Q: A lone tryptophan sits on a helix among the loops and strands of this site. The target is a type I restriction enzyme R protein N-terminal domain-containing protein from Crocinitomicaceae.

Target sequence: MLTPLNFPKTALKLSKKGEEIYVWDVFRKKKLLLTPEEWVRQHILHFLVEHKEVPLPLIAAEYPIEVNKMVRRCDGVIFNREGKAIAIIECKAPKIKLNEAVLHQIAQYNFKLRVQWLILTNGLQTITAFVDQKSGAIQYFEEIPSYQEMTK

Starting 74-residue minibinder: MYYIVSDGEILAYVDEHPQNGEYFLMVLYPIDDDSDDTVYGAEQLATSEDEDELVDLMLEYAEDNGIDFELKEE

Predicted starting complex, target first:
Amino acid sequence: MLTPLNFPKTALKLSKKGEEIYVWDVFRKKKLLLTPEEWVRQHILHFLVEHKEVPLPLIAAEYPIEVNKMVRRCDGVIFNREGKAIAIIECKAPKIKLNEAVLHQIAQYNFKLRVQWLILTNGLQTITAFVDQKSGAIQYFEEIPSYQEMTK
Amino acid sequence: MYYIVSDGEILAYVDEHPQNGEYFLMVLYPIDDDSDDTVYGAEQLATSEDEDELVDLMLEYAEDNGIDFELKEE
Repeated sequence: MLTPLNFPKTALKLSKKGEEIYVWDVFRKKKLLLTPEEWVRQHILHFLVEHKEVPLPLIAAEYPIEVNKMVRRCDGVIFNREGKAIAIIECKAPKIKLNEAVLHQIAQYNFKLRVQWLILTNGLQTITAFVDQKSGAIQYFEEIPSYQEMTK
Repeated sequence: MYYIVSDGEILAYVDEHPQNGEYFLMVLYPIDDDSDDTVYGAEQLATSEDEDELVDLMLEYAEDNGIDFELKEE
């Protein structure tokens, strides 16, 4: 079921249909079934807006990115003001442990998609990385950067 | 997992945290909204290493609020 996460509390708007819980998604403007992964996605995206100053219109949820006919549907994408994707957010359910193999696979996609920042979270652990666009080398960060830091 | 249902809808549940060996009690509470639909928030009411302690607390929560409920287990 929905696990308490290590993100700050977010004022999500929930509704019920029998024993199922739905969430109002302000990013996609619709009700969604609240799965464990969706619970994590809602928390990280609201955290980025509320605590990292990411403008709401510059976040897309479940967004396809295509480069050289390679297409990946990302759990979240942050754009700069020129419309370029600068960060990819990947979400896992809280029961799924994050490890280096998962991170390296996603970072390779970030490099191929020409996106610098990677945020990988299961709501209990969060891994933040910057992918050097020349070499593909991965640099880890202890905190999620602010929007201003991501756009430098 | 243990949960209670009122009028066919989930009200609260006790489940095991995936990482820390504790249990947690979550409640769904109505919040004011301008829409025609009832809107809820979710809140962790308590944690404990003792699952039965949280189940007792969940039942007490429902009884204190005068709610008819059915206890279920998954």

How do they meet?

A: All structures and binding effects here are predictions; none of these binders has been made or tested. The binder's strands lie against the target's N-terminal segment and its stretch from K13 to I21. Mutations are always in the binder, and target residues are identified as such.

Q: Take E9->Q, D33->E and D37->E. E9 rests against target K16, while D33 and D37 form salt bridges with target K13 and K31. Could this boost binding?

A: No, predicted binding stays level, so the starting design remains the running best. Q9 still meets target K16. E33 loses its bridge, while E37 keeps its own and adds a hydrogen bond to target S15, perhaps an even trade.

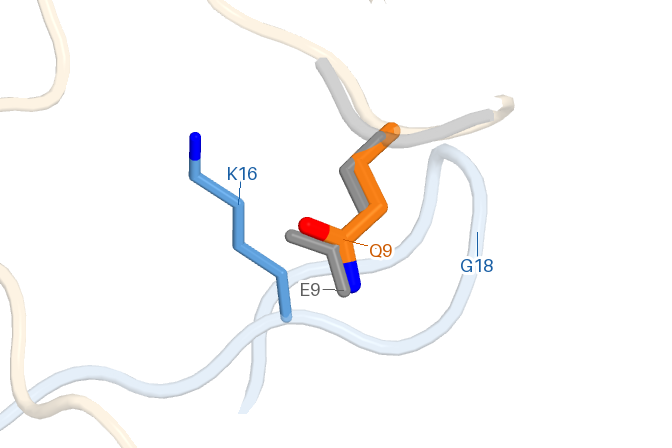
E9->Q beside target K16 and G18, with the old side chain gray, the new one orange and target residues blue. Only one of the repeated predictions is pictured each time, with dashes for its possible hydrogen bonds; the description keeps to bonds found in a majority of the models.

Q: M1 touches target M1, Y13 touches target M1 and L2 and hydrogen-bonds to the latter's backbone, and L28 lies against target K16 and I21. Verdict on M1->H, Y13->F and L28->A?

A: Strongly detrimental in the prediction, with no reliable binding pose. Alanine may leave a gap where leucine sits, but the three effects cannot be separated.

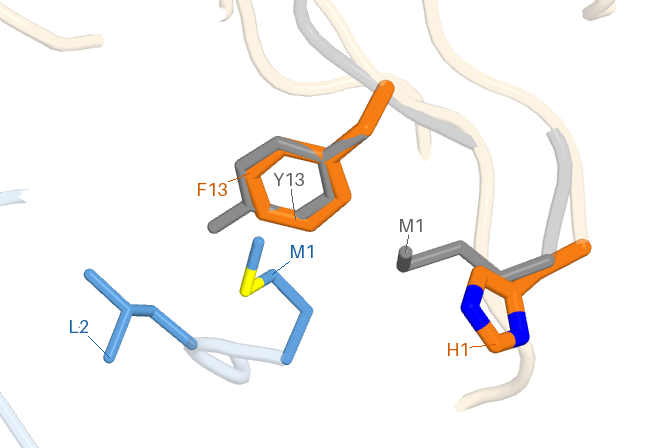
Y13->F and M1->H, overlaid on the earlier pose, near target M1 and L2.

Q: T38 grazes target L14 and S15, and Q44 meets target P4. Would a mutant with T38->P and Q44->F bind better or worse than the running best?

A: Better, as modelled, and both mutations carry forward. P38 stays peripheral, while F44 reaches target T3, P4 and the tryptophan, W39. Contacts from D15, H17 and M26 to the target's N-terminal segment drop away. Burying the aromatic ring plausibly outweighs that, though proline may also help by stiffening its loop.

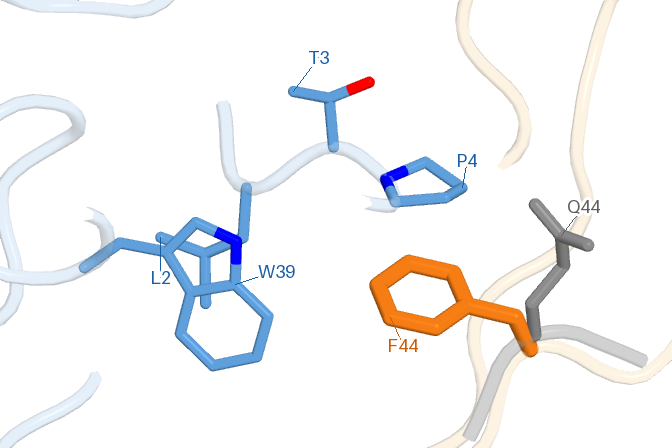
Q44->F with target L2, T3, P4 and W39.

Q: V39 contacts target K13, and A42 skims target K9, L14 and W39. Are V39->F and A42->L a gain in affinity?

A: No, computed affinity is about unchanged, and neither is kept. F39 still meets target K13, and L42 reaches target L2 and W39. Among other shifts, F44 loses target T3 and W39, so the two side chains may compete for one surface.

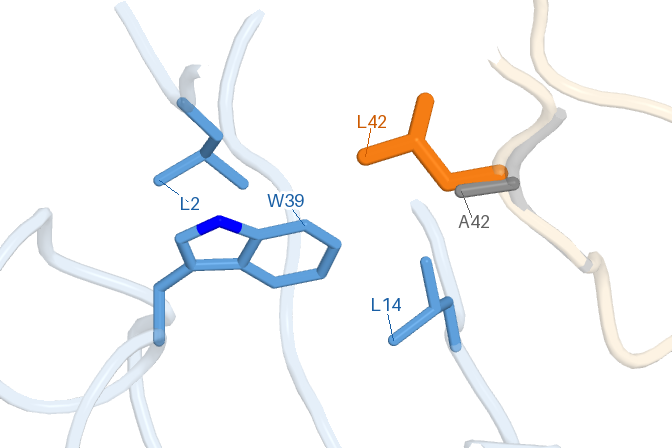
A42->L with target L2, L14 and W39.

Q: F24 covers target L2, T3 and P4, and P38 grazes target L14 and S15. Y40 lies against target L14 and K16, with a backbone hydrogen bond to the former. Any binding penalty from F24->L, P38->I and Y40->F?

A: Yes, a large predicted penalty, and no dependable pose emerges. The ring at 24 or the hydroxyl at 40 may matter, but no contacts are available to settle it.

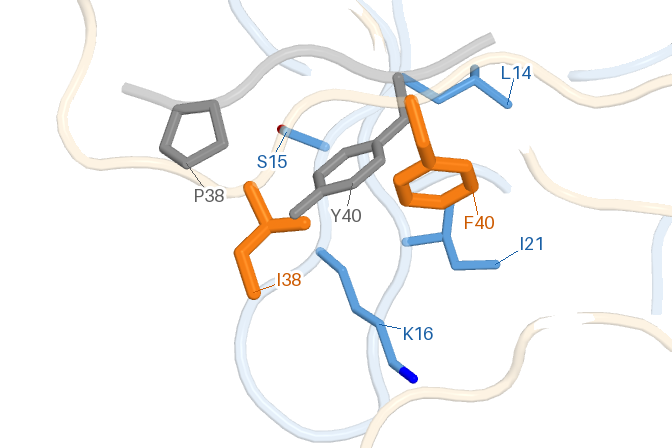
Y40->F and P38->I near target L14, S15, K16 and I21.

Q: E9 meets target K16, D33 bridges to target K13, and F44 covers target T3, P4 and W39. Are E9->K, D33->E and F44->W likely to hurt?

A: Yes, they are expected to hurt badly. K9 stays against target K16, pairing like charges, and E33 loses the bridge. W44 touches target P4 and K9, gaining a backbone hydrogen bond to the latter, but leaves target T3 and W39. I10 also loses its bond to target G18, suggesting that extra bulk or repulsion shifts the binder.

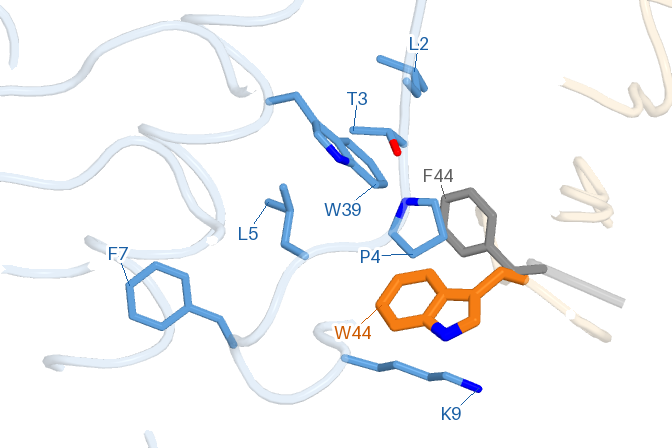
F44->W with target residues including P4, K9 and W39.

Q: Y13 and F24 together cover target M1 through P4. Could Y13->F and F24->Y boost binding?

A: No, modelled binding stays level, and the running best stands. F13 keeps its packing but loses the hydrogen bond to target L2. Y24 keeps its packing and bonds to the backbone of target L2 and T3. The rings seem to matter more than their hydroxyls.

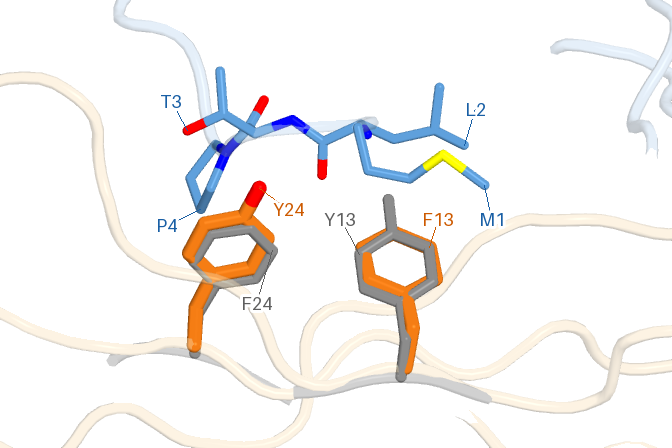
F24->Y and Y13->F along target M1, L2, T3 and P4.

Q: Verdict on Y13->Q, F24->N and A42->V? These replace the same two rings, plus the alanine skimming target K9, L14 and W39.

A: Predicted to be severely detrimental, leaving the binder's placement uncertain. Polar amides probably cannot replace broad rings against the target's methionine, leucine and proline.

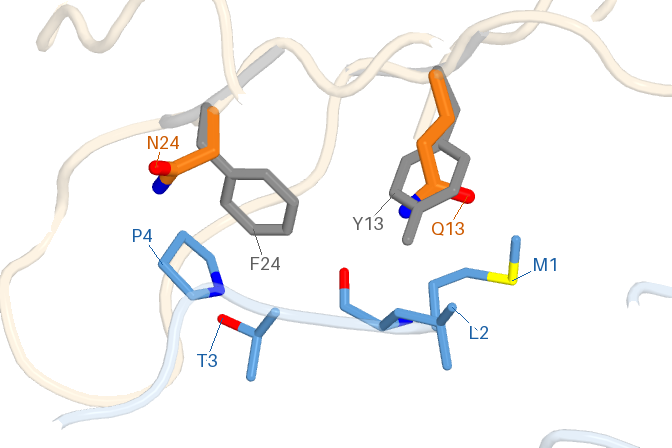
Y13->Q and F24->N, overlaid on the earlier pose, along target M1 through P4.

Q: P38 grazes target L14 and S15, and F44 covers target T3, P4 and W39. Would P38->H with F44->R bind better or worse?

A: Worse than the running best, by prediction. H38 remains peripheral, and R44 retains only target P4. A flexible, charged side chain seems a poor match for this largely nonpolar patch.

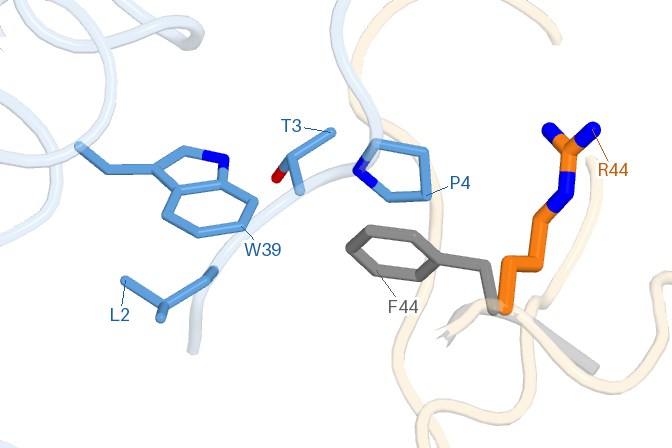
F44->R with target L2, T3, P4 and W39.

Q: F24 and F44 share target T3 and P4, and D33 pairs with target K13. Do F24->L, D33->P and F44->V gain affinity?

A: No, predicted affinity falls sharply, without a trustworthy pose. Removing both rings may undercut the hold on the target's N-terminal segment, and proline cannot form a salt bridge.

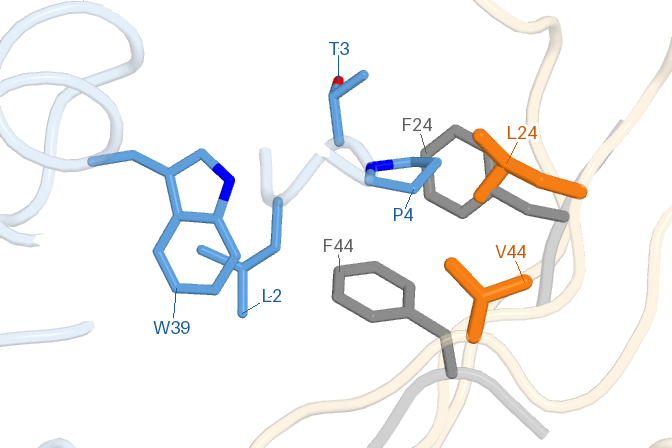
F24->L and F44->V near target L2, T3, P4 and W39.

Q: Q19 touches target L124, and G41 hardly reaches target L12 and L14. Any penalty from Q19->I and G41->Y?

A: Yes, a computed penalty. I19 keeps target L124, and Y41 meets target A11, L12 and K13. The added contacts do not explain the loss.

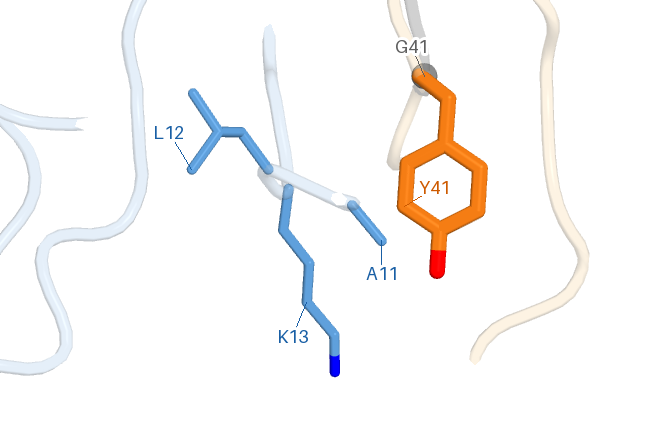
G41->Y with target A11, L12 and K13.

Q: Y13 meets target M1 and L2, Q19 target L124, and L28 target K16 and I21. Are Y13->M, Q19->L and L28->Y likely to hurt?

A: Yes, modelled binding suffers greatly, and the pose is unresolved. Tyrosine may fit poorly in leucine's space, or the ring at 13 may be missed.

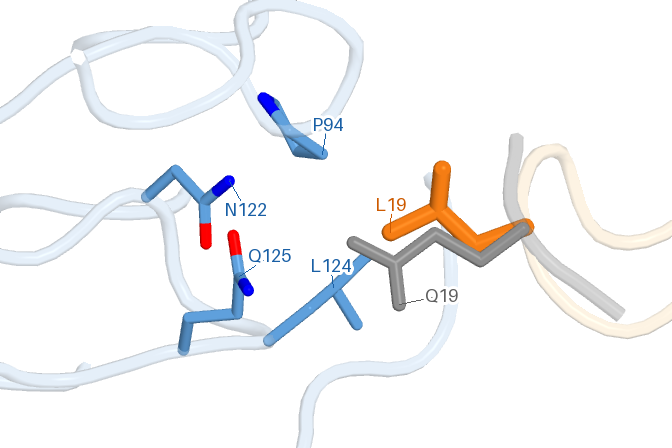
Q19->L near target P94, N122, L124 and Q125.

Q: I10 touches target E19 and I21, with backbone bonds to target K16 and G18. L11 grazes target K16, and Y13 meets target M1 and L2. Could I10->L, L11->V and Y13->F boost binding?

A: Yes, a boost is predicted, and all three join the running best. L10 and V11 keep their predecessors' contacts, while F13 keeps its packing without the hydrogen bond. F44 adds target L2 and D15 regains its bond to the backbone of target M1, although D33 loses its bridge. Subtle repacking may seat the binder better, but no single mutation can take the credit.

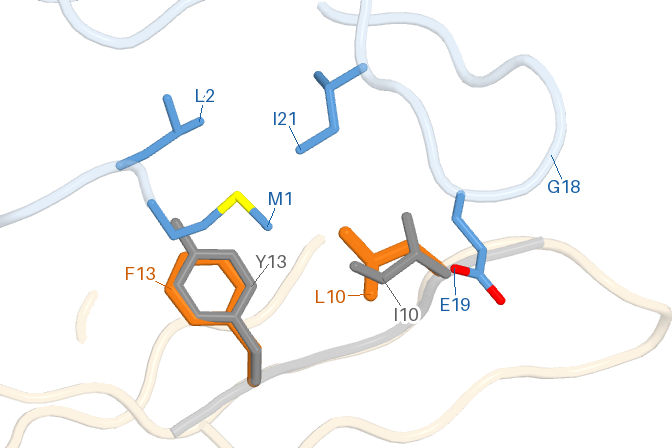
I10->L and Y13->F with target M1, L2, G18, E19 and I21.

Q: L10 lies on target E19 and I21, F13 on target M1 and L2, and F44 on target L2, T3, P4 and W39. Verdict on L10->G, F13->Y and F44->Y?

A: Detrimental, as computed. G10 keeps only its backbone bond to target K16, and Y13 trades target L2 for I21. Y44 bonds to the backbone of target L2 but leaves target W39. Lost nonpolar packing probably outweighs the new bond.

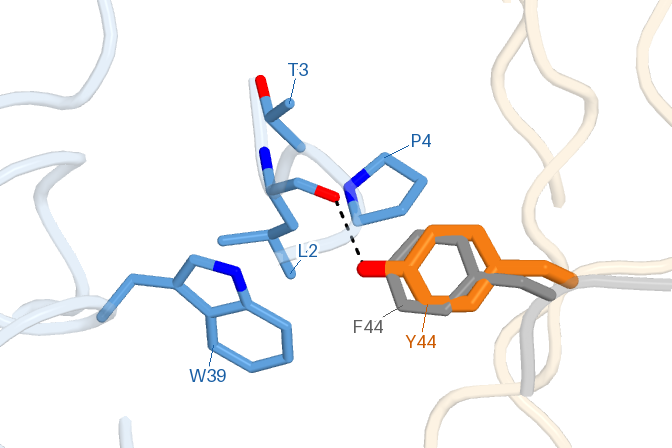
F44->Y with target L2, T3, P4 and W39.

Q: Y3 touches and hydrogen-bonds to target E19, while S35 has no lasting contact. Would Y3->K with S35->P bind better or worse?

A: Neither; the prediction is about the same, so they are not kept. K3 forms a salt bridge with target E19, and P35 stays clear. Binder E74 now sits near that same glutamate, and repulsion may offset any gain.

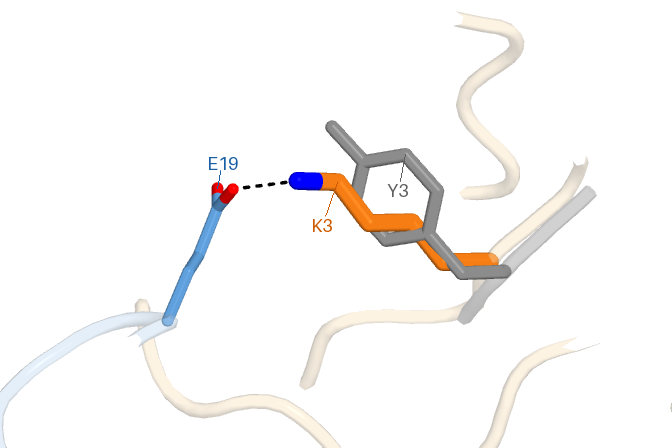
Y3->K beside target E19.

Q: F24 covers target L2 through P4, and Y40 lies along target L14 and K16. Are F24->I and Y40->Q a gain in affinity?

A: No, expected affinity drops steeply, with no credible pose. The mutant removes a ring from each main contact area, which plausibly loosens both.

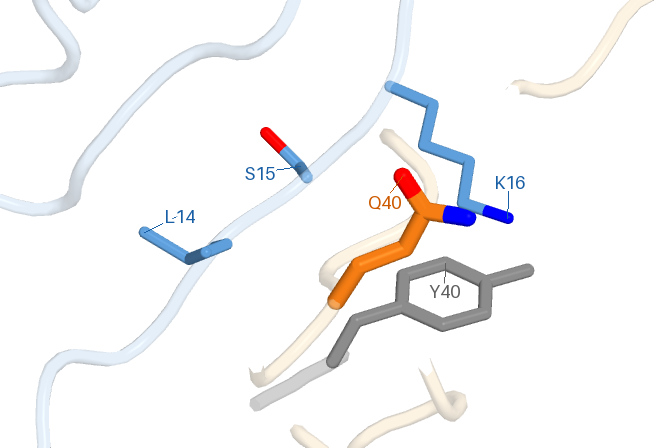
Y40->Q, overlaid on the earlier pose, near target L14, S15 and K16.

Q: L10 contacts target E19 and I21, V39 target K13, and F44 the patch around target P4 and W39. Any penalty from L10->Y, V39->Q and F44->V?

A: Yes, a modelled penalty. Y10 adds target M1 but loses the backbone bond to target G18. Q39 only brushes the target, and V44 keeps just target P4. Valine is probably too short to span that patch, though all three may contribute.

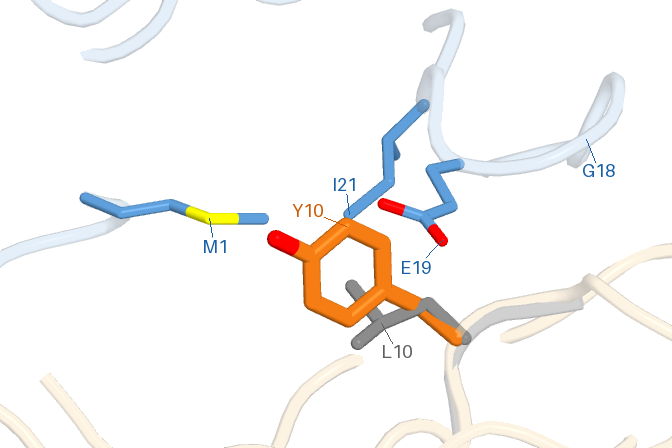
L10->Y with target M1, G18, E19 and I21.

Q: V5 touches target E19, L28 target K16 and I21, and Y40 target L14 and K16. Are V5->D, L28->E and Y40->L likely to hurt?

A: Yes, heavily in the prediction, and no pose is convincing. Possible causes are an acid facing target E19, a charge buried against target I21, and the missing ring.

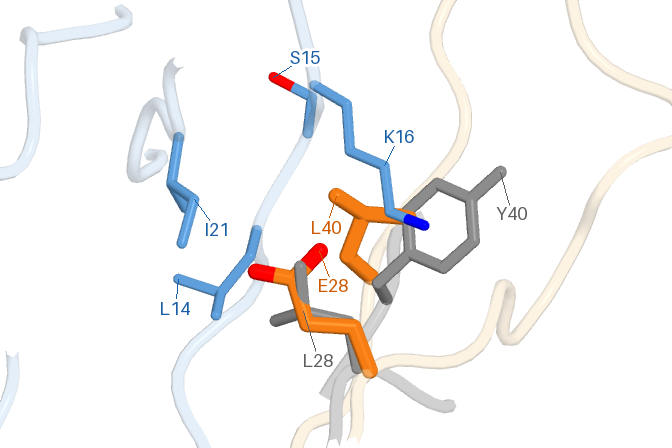
Y40->L and L28->E, overlaid on the earlier pose, near target L14, S15, K16 and I21.

Q: V11 grazes target K16, while L28 and Y40 press against it. Could V11->L, L28->M and Y40->S boost binding?

A: No, computed binding is far weaker, and the binder cannot be placed reliably. Earlier running bests accommodate L11, so suspicion falls on the small serine or the flexible methionine.

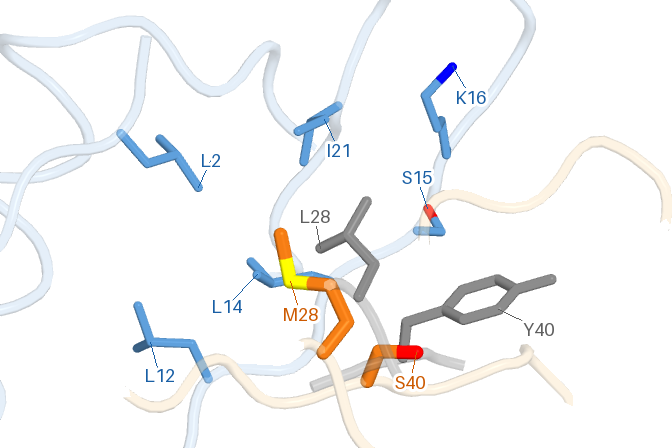
Y40->S and L28->M near target residues including L14, K16 and I21.

Q: Which design is best overall?

A: The one carrying I10->L, L11->V, Y13->F, T38->P and Q44->F. It is predicted to bind far better than the start, with a confidently modelled interface.

Final sequence: MYYIVSDGELVAFVDEHPQNGEYFLMVLYPIDDDSDDPVYGAEFLATSEDEDELVDLMLEYAEDNGIDFELKEE

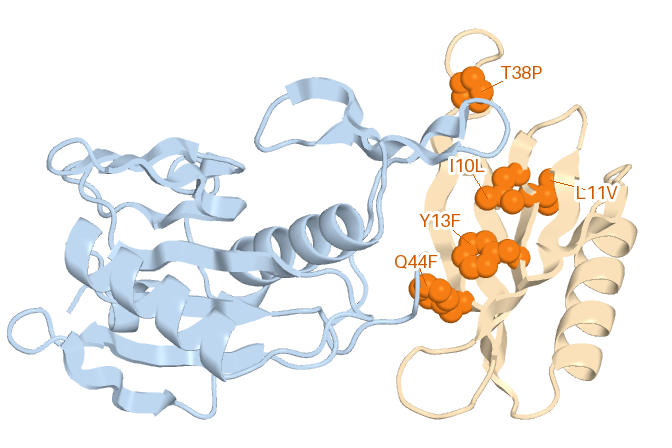
The final complex, with the target pale blue, the binder pale orange and side chains that differ from the start as orange spheres.

Q: What does this target want from a binder?

A: The predictions favor aromatic rings against the target's N-terminal segment: phenylalanine or tyrosine at binder positions 13 and 24, and phenylalanine at 44, reaching target W39. Along target L14 to I21, they favor L10, L28 and Y40, with backbone hydrogen bonds from positions 10 and 40. V11 and P38 accompany the gains but make little contact. Salt bridges to target K31 and E19 persist, while the one to target K13 appears dispensable.

They disfavor losing the ring at 24, replacing L28, Y40 or F44, placing glycine or tyrosine at 10, and possibly adding bulk at 41. Every mutant combines mutations, so each preference remains an inference.